Researcher: What surface does this nanobody cover on its target, a DUF2442 domain-containing protein?

Target sequence: MSLSIKKVIAKPDHLLVIDFENGEQGTLDMKPYLNFGVFKKLQDQNEFEQVRVAFDTIEWPSGADLDPEFVYNKATRVVQVAT

Starting nanobody: QVQLVETGGGLVQPGGSLRLSCTASGFTVSRRSMNWVRQAPGKGLEWLSGIRRRRGRTYYADSVKGRFTISRDNAKNTLYLQMNSLQPDDTAVYFCAKSELGAFFSDPELRFLDYWGQGTQVTVSS

This is the structural model for those sequences.
Amino acid sequence: MSLSIKKVIAKPDHLLVIDFENGEQGTLDMKPYLNFGVFKKLQDQNEFEQVRVAFDTIEWPSGADLDPEFVYNKATRVVQVAT
Amino acid sequence: QVQLVETGGGLVQPGGSLRLSCTASGFTVSRRSMNWVRQAPGKGLEWLSGIRRRRGRTYYADSVKGRFTISRDNAKNTLYLQMNSLQPDDTAVYFCAKSELGAFFSDPELRFLDYWGQGTQVTVSS
């Protein structure tokens, strides 16, 4: 489990652009998860935009967070960074 | 690979206590949100308790609040459920499970539990 998240940027339509520590980048669509529990607060774009990297993954001030492997597995890869 | 193994089930008399253990491999328990769920005979799955990754805030279903305590031991990579004041309707198979979504658990969704143990039977009977 070394797939830590390096950077996250919130985009319109509840999308996240995510840079992983392994050099990969992906887009995660959060809409499928917004009707459950604490994630309901993120339907508000202002709350959604407050996402930040915390330790090895991402979290929101509202208390929602995601497992790093969940993020890695669900994000759609856009461009693989060559080494 | 991820594995969860529950132990500590058994037969106990009404009013008794029991502690369940769930030993994890393939991930570190304290870095994931972990849960206890049970299934009584002929019933569906019932979420009981959760512990949030890192800081370890705990959450309980109303049906067990005050009687059950979730905890973890990071050195042993093990999750626990201490069950007190057990009654016959606590009879069930008890599972530990890892959540894909770390979160405030006041309204958990079982579909986001991606890895489950095999379960351990708890029977409360005189």
């Amino acid at each position: 489990m070394s797939l830590s998240i390096k950077k996250v940027i919130a985009k319109p339509d509840h999308l996240l652009v995510i840079d992983f520590e392994n050099g990969e980048q992906g887009t995660l669509d959060m809409k499928p998860y917004l009707n459950f529990g604490v994630f309901k607060k993120l339907q508000d774009q202002n709350e959604f935009e407050q996402v930040r990297v915390a330790f090895d993954t991402i979290e929101w001030p509202s208390g929602a967070d995601l497992d790093p492997e969940f993020v890695y597995n669900k994000a759609t890869r856009v461009v693989q960074v060559a080494t | 690979q991820v594995q969860l193994v529950e132990t500590g089930g058994g037969l106990v008399q009404p009013g008794g206590s029991l502690r369940l253990s769930c030993t994890a491999s393939g991930f570190t328990v304290s870095r994931r949100s972990m849960n206890w769920v049970r299934q009584a005979p002929g019933k569906g799955l019932e979420w009981l308790s959760g512990i949030r990754r890192r800081r370890g805030r705990t959450y309980y279903a109303d049906s067990v609040k005050g009687r059950f305590t979730i905890s973890r031991d990071n050195a042993k990579n093990t999750l626990y459920l201490q069950m007190n004041s057990l009654q016959p309707d606590d009879t069930a198979v008890y599972f530990c499970a890892k959540s894909e979504l770390g979160a405030f658990f006041s309204d958990p969704e079982l579909r986001f539990l991606d890895y489950w143990g095999q379960g351990t039977q708890v029977t409360v009977s005189s």

Modeller: It covers an acidic stretch of strands and loops, beside a hydrophobic patch formed largely by helices. Its CDR1 and CDR2 loops present arginines to target Asp56, Asp65 and Glu69, while CDR3 lies against target Tyr33, Phe36, Val38, Phe39 and Phe70. Numbering is sequential along each chain, with no antibody scheme. All structures and effects here are computed, and none is confirmed by experiment.

Researcher: Is Arg52→Gln, in the binder's CDR2, favourable or unfavourable for binding?

Modeller: Neither; it is predicted to be neutral. Glutamine keeps the hydrogen bond to the backbone of target Gly63 but gives up packing there and a salt bridge with Asp65. That bridge seems dispensable in this setting. The starting design remains the running best.

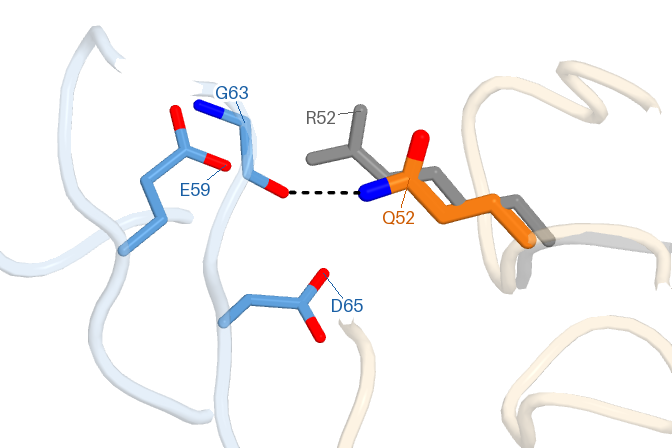
Arg52→Gln near target Glu59, Gly63 and Asp65, with the old side chain gray, the new one orange and target residues blue. The close-ups each come from a single predicted structure, whose polar contacts are dashed; the text counts only contacts that most of the models share.

Researcher: Could Ala103→Pro with Phe105→Tyr, both in CDR3, weaken the interaction?

Modeller: Unlikely; they are predicted to strengthen it, and both carry forward. Alanine only grazes the target and phenylalanine has no consistent contact, whereas both replacements rest against target Val38. Binder Arg32 and Leu101 also gain packing on target Pro68 and Leu66, respectively. Better hydrophobic coverage may explain the gain, though neither mutation is isolated.

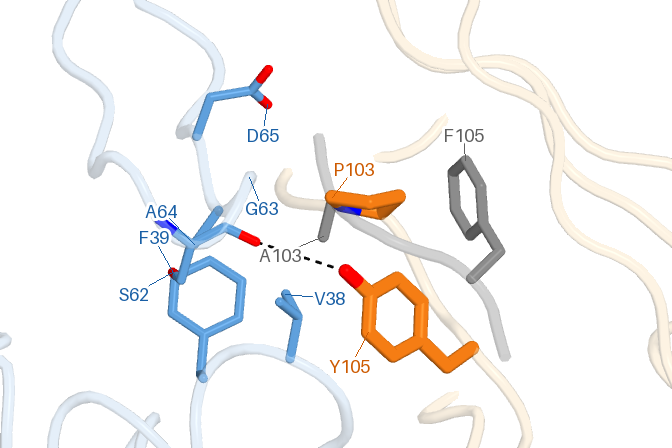
Ala103→Pro and Phe105→Tyr near target Val38, Phe39 and Gly63.

Researcher: Tighter or looser binding after Leu101→Ile and Arg111→Gln in CDR3?

Modeller: Looser, by prediction, so the pair is dropped. Leucine sits against target Phe39, Leu66 and Phe70, while arginine only brushes Pro32 and Phe36. The variant cannot be placed reliably, so no new contacts explain the loss.

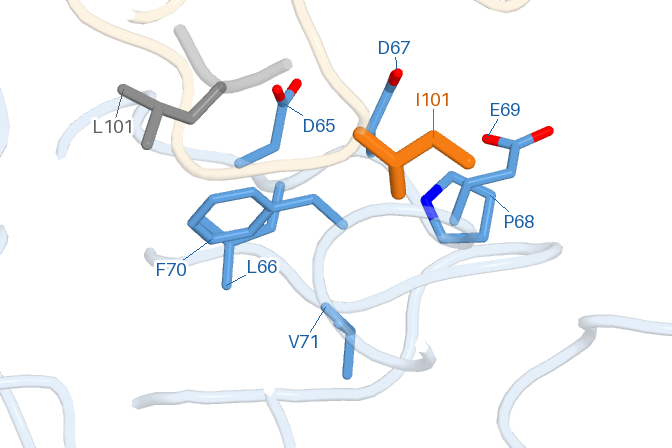
Leu101→Ile overlaid on the earlier pose, near target Leu66, Asp67 and Phe70.

Researcher: Are Glu100→Met and Arg111→Glu, also in CDR3, favourable or unfavourable?

Modeller: Neither; modelled binding stays similar, and the running best stands. Methionine keeps glutamate's backbone hydrogen bond with target Asp67 and its packing on Phe70, neither of which requires a charge. Binder position 111 stays peripheral, and binder Arg55 loses a salt bridge with target Glu59.

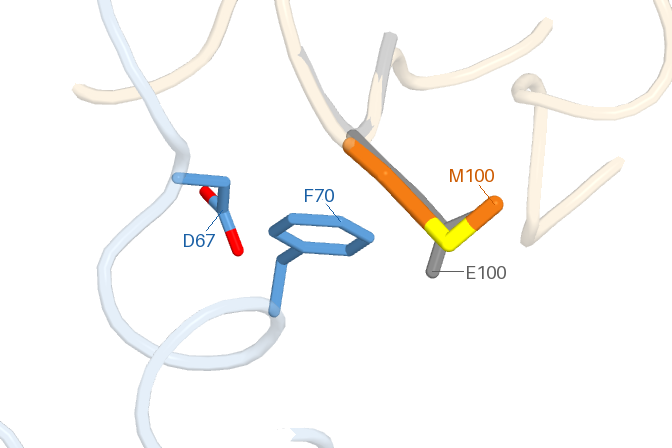
Glu100→Met beside target Asp67 and Phe70.

Researcher: Could Arg31→Asp in CDR1, with Arg52→Tyr, weaken the interaction?

Modeller: Yes, weaker binding is predicted, and neither is kept. In the running best, Arg31 skims target Phe55, while binder Arg52 bridges to target Glu59 and Asp65. The variant has no dependable pose, but removing two positive charges and adding a negative one plausibly suits this acidic surface poorly.

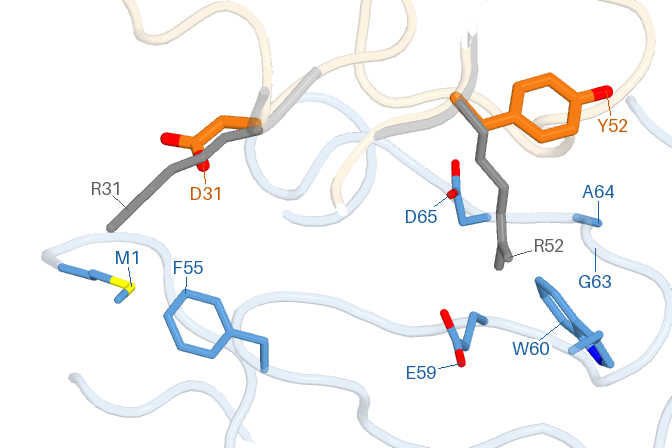
Arg52→Tyr and Arg31→Asp overlaid on the earlier pose, near target Phe55, Glu59 and Asp65.

Researcher: Tighter or looser after Arg52→Lys, Arg53→His and Glu100→Arg?

Modeller: Far looser in the prediction, so all are discarded. Both CDR2 arginines pair with target Asp65, and binder Glu100 lies against target Phe70. Lysine offers fewer hydrogen bonds and histidine is mostly uncharged, which may matter, but without a credible pose the cause stays open.

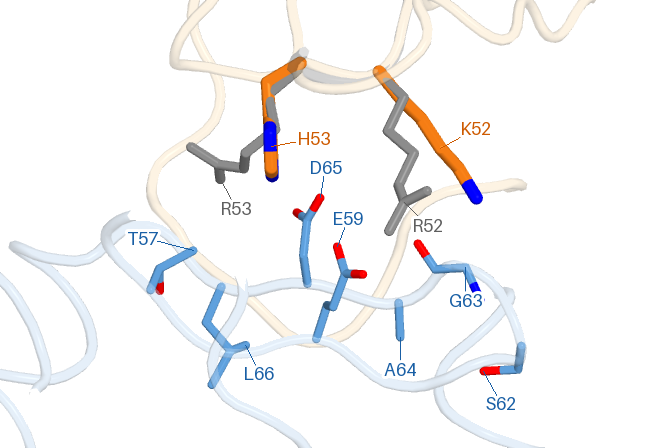
Arg53→His and Arg52→Lys overlaid on the earlier pose, near target Thr57, Glu59 and Asp65.

Researcher: Is Leu101→Ile with Pro108→Ala, in CDR3, favourable or unfavourable?

Modeller: Favourable, as modelled, and this becomes the running best. Isoleucine touches the same target residues as leucine, Phe39, Leu66 and Phe70, and binder position 108 has no lasting contact either way. The contacts don't explain the gain. Since isoleucine also appears in a losing variant, its accompanying mutation seems to matter.

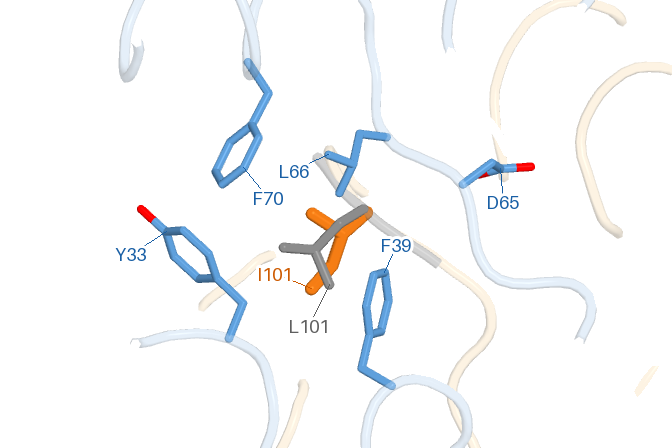
Leu101→Ile among target Phe39, Leu66 and Phe70.

Researcher: Could Pro103→Ser, Asp107→Ser and Arg111→Gln, all in CDR3, weaken the interaction?

Modeller: Yes, they are expected to, and are left behind. Ser103 trades proline's packing on target Val38 for hydrogen bonds with Asp65, while the other two positions still make little or no contact. Binder Arg32 loses its packing on target Pro68, and binder Arg53 its bridge to target Asp67. Those losses may outweigh the new bonds.

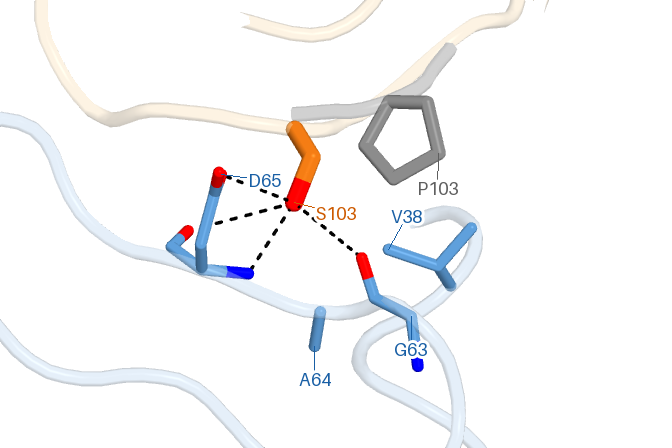
Pro103→Ser near target Val38 and Asp65.

Researcher: Tighter or looser after Arg54→Ser in CDR2, with Glu100→Val?

Modeller: Predicted looser, so the running best holds. Serine still meets target Phe55 but cannot make arginine's salt bridge with Asp56. Valine keeps the backbone bond to target Asp67 and contact with Phe70, but stops packing against Asp67. Binder Arg55 also loses its bridge to target Glu59. Either mutation could be responsible.

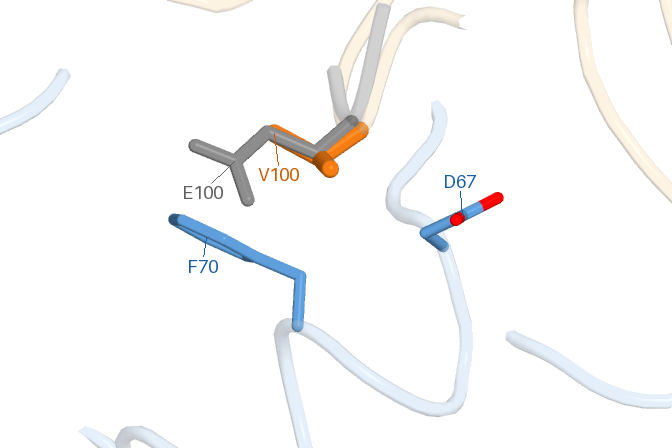
Glu100→Val beside target Asp67 and Phe70.

Researcher: Is Glu100→Leu alone favourable or unfavourable?

Modeller: Unfavourable by prediction, and it is not kept. Like valine, leucine retains the backbone bond and the contact with target Phe70 but loses packing on Asp67. Binder Arg53 also loses its bridge to that aspartate. Given methionine's earlier neutrality, this position may prefer a long, unbranched side chain, charged or not.

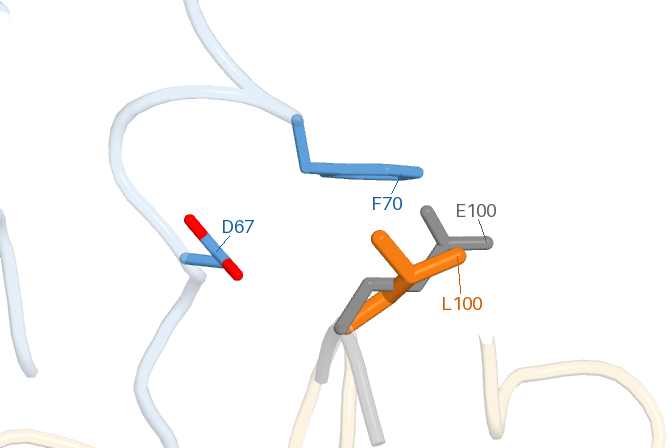
Glu100→Leu beside target Asp67 and Phe70.

Researcher: Could Arg52→Ala, Pro103→Ala and Tyr105→Phe weaken the interaction?

Modeller: Yes, the computed loss is large, and the variant is dropped. Ala52 loses arginine's hold on target Glu59, Gly63 and Asp65. Binder positions 103 and 105 both leave target Val38, although Ala103 gains target Phe39 and a backbone bond with Asp65. Binder Arg53 and Arg54 each lose a salt bridge too, so both acidic and hydrophobic regions appear to suffer.

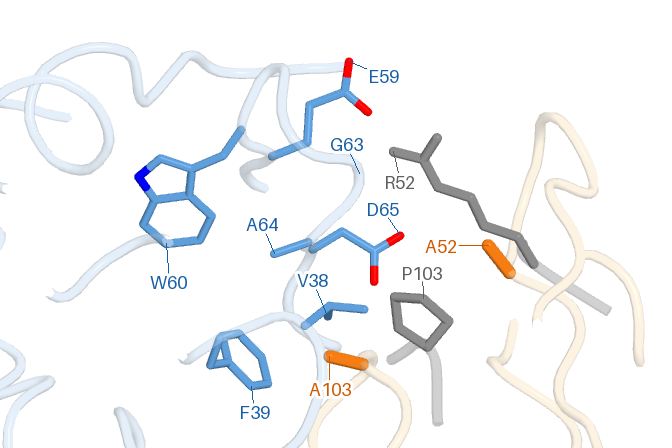
Pro103→Ala and Arg52→Ala near target Val38, Phe39, Glu59 and Asp65.

Researcher: Tighter or looser after Arg52→Tyr and Arg54→Leu, plus Ser99→Asn in CDR3?

Modeller: Much looser, as predicted, so none carries forward. The arginines together bridge to target Asp56, Glu59 and Asp65, while serine hardly reaches Asp67. No trustworthy pose emerges, so lost charge pairing is only a plausible explanation.

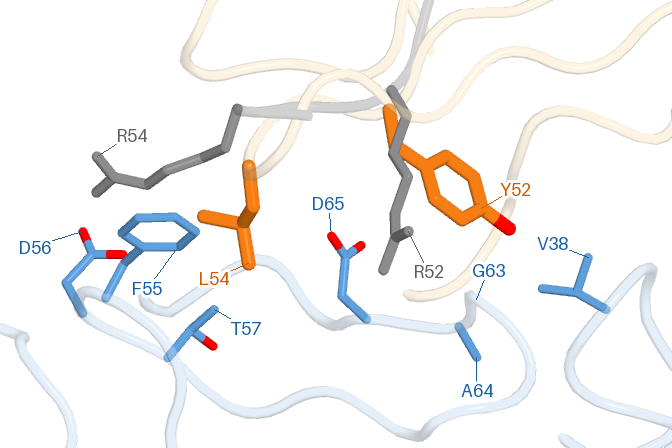
Arg52→Tyr and Arg54→Leu overlaid on the earlier pose, near target Phe55, Asp56 and Asp65.

Researcher: Is Arg32→Tyr in CDR1, with Phe104→Leu and Arg111→Gln in CDR3, favourable or unfavourable?

Modeller: Favourable in the prediction, and all three join the running best. Tyrosine replaces salt bridges to target Asp67 and Glu69, and contact with Pro68, with packing on Met1, Asp67 and Glu69 and a hydrogen bond to Glu69. Binder Gln111 settles against target Phe36, while binder position 104 stays unengaged. Binder Arg31 gains a bridge to target Asp56 and binder Arg55 meets target Phe55, though binder Arg52 loses its bond to target Gly63. Broader packing may help, but the credit cannot be divided.

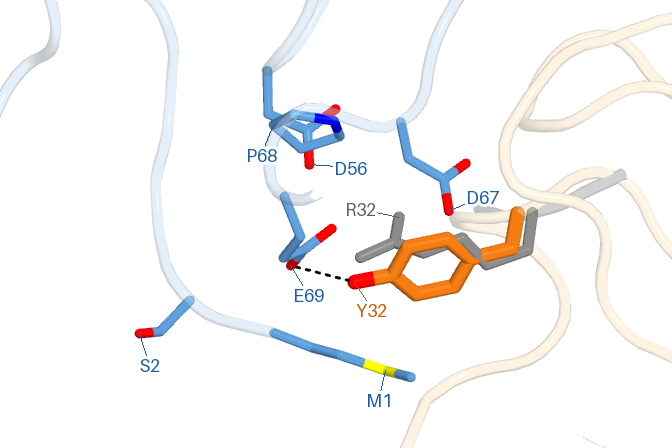
Arg32→Tyr near target Met1, Asp67, Pro68 and Glu69.

Researcher: Could Ser99→His, Pro103→Tyr and Tyr105→Gly weaken the interaction?

Modeller: Yes, the predicted weakening is large, and they are set aside. Histidine, like serine, only grazes target Asp67. Tyr103 keeps contact with target Val38 and adds a hydrogen bond to Asp65, but glycine removes the ring covering Gly37 and Val38. Binder Arg52 and Arg53 each lose a salt bridge, and Tyr32 some packing. These losses seem to outweigh new contacts from binder Glu100 and Ile101.

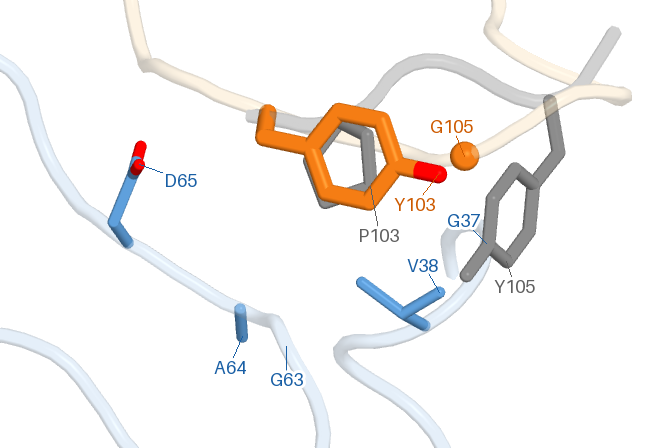
Pro103→Tyr and Tyr105→Gly near target Gly37, Val38 and Asp65.

Researcher: Tighter or looser after Arg31→Asp, Arg52→Gln and Tyr105→Phe?

Modeller: Looser binding is expected, so the running best stays. Asp31 forfeits the bridge to target Asp56. Glutamine swaps bridges to target Glu59 and Asp65 for hydrogen bonds with Gly63 and Asp65. Phenylalanine preserves the packing on target Gly37 and Val38, which points to charge as the likelier cause.

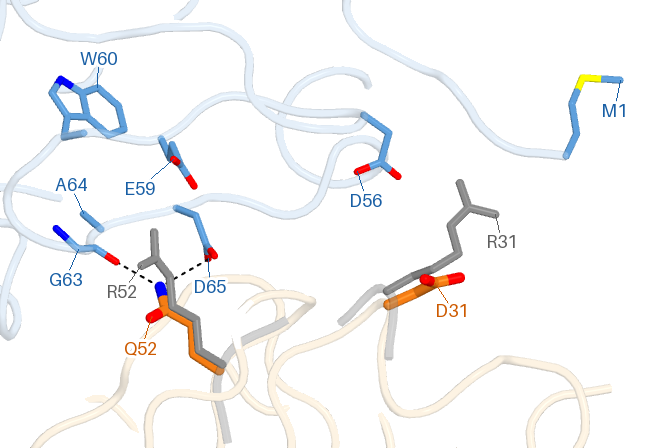
Arg52→Gln and Arg31→Asp near target Asp56, Glu59, Gly63 and Asp65.

Researcher: Is Pro103→Ser alone favourable or unfavourable?

Modeller: Favourable, as computed, and it is kept. Serine gives up target Val38 but hydrogen-bonds to Asp65 through both backbone and side chain, whereas proline has no donor. The pose shifts: binder Ile101 and Tyr105 gain hydrogen bonds to the target backbone at Asp67 and Gly63, and binder Arg53 meets target Pro68. Some contacts go, including binder Arg31's bridge to target Asp56. The earlier loss with serine may reflect its companion mutations or the different background.

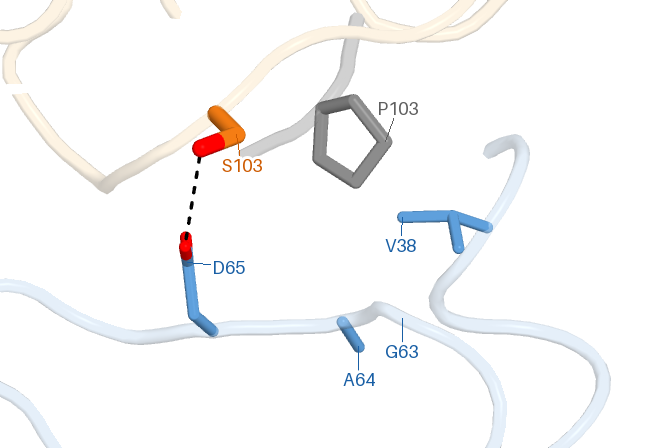
Pro103→Ser near target Val38, Gly63 and Asp65.

Researcher: Could Glu100→Leu with Gln111→Val weaken the interaction?

Modeller: Yes, severely in the prediction, so neither stays. Glutamate now only brushes target Phe70, while glutamine rests on Phe36. The variant's placement is too uncertain to explain the drop, though leucine at binder position 100 is also unfavourable alone in an earlier background.

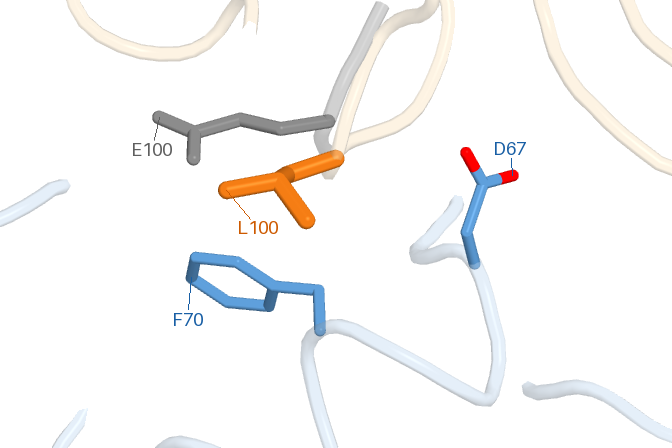
Glu100→Leu overlaid on the earlier pose, beside target Asp67 and Phe70.

Researcher: Which design is best overall?

Modeller: The one carrying Arg32→Tyr, Leu101→Ile, Ala103→Ser, Phe104→Leu, Phe105→Tyr, Pro108→Ala and Arg111→Gln. Its predicted binding is far better than the start's, with moderate confidence in the interface.

Final sequence: QVQLVETGGGLVQPGGSLRLSCTASGFTVSRYSMNWVRQAPGKGLEWLSGIRRRRGRTYYADSVKGRFTISRDNAKNTLYLQMNSLQPDDTAVYFCAKSEIGSLYSDAELQFLDYWGQGTQVTVSS

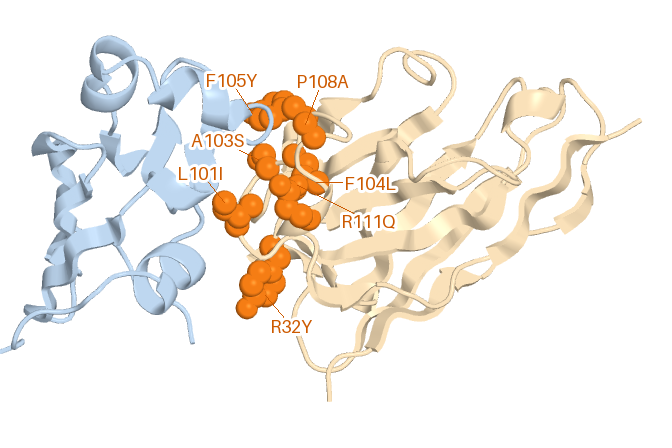
The final complex, with the target pale blue, the binder pale orange and side chains that differ from the start as orange spheres.

Researcher: What does this target want from a binder?

Modeller: The predictions favour positive charge facing its acids: binder Arg31 at target Glu69, binder Arg52 at target Glu59 and Asp65, and binder Arg53 and Arg54 at target Asp56. Neutral hydrogen-bond donors fit too, with binder Tyr32 at target Glu69 and the small Ser103 at target Asp65, the only gain isolated to one mutation.

On the hydrophobic patch, they favour an aliphatic binder residue at 101 against target Phe39, Leu66 and Phe70, and an aromatic ring at 105 over target Val38. Binder Glu109, Gln111 and Phe112 complete the cover, between them meeting target Tyr33 and Phe36 through Phe39.

They disfavour leucine or valine at binder position 100, and combinations that remove the ring at 105 or replace CDR2 arginines, although Arg52→Gln alone looks neutral in the starting design.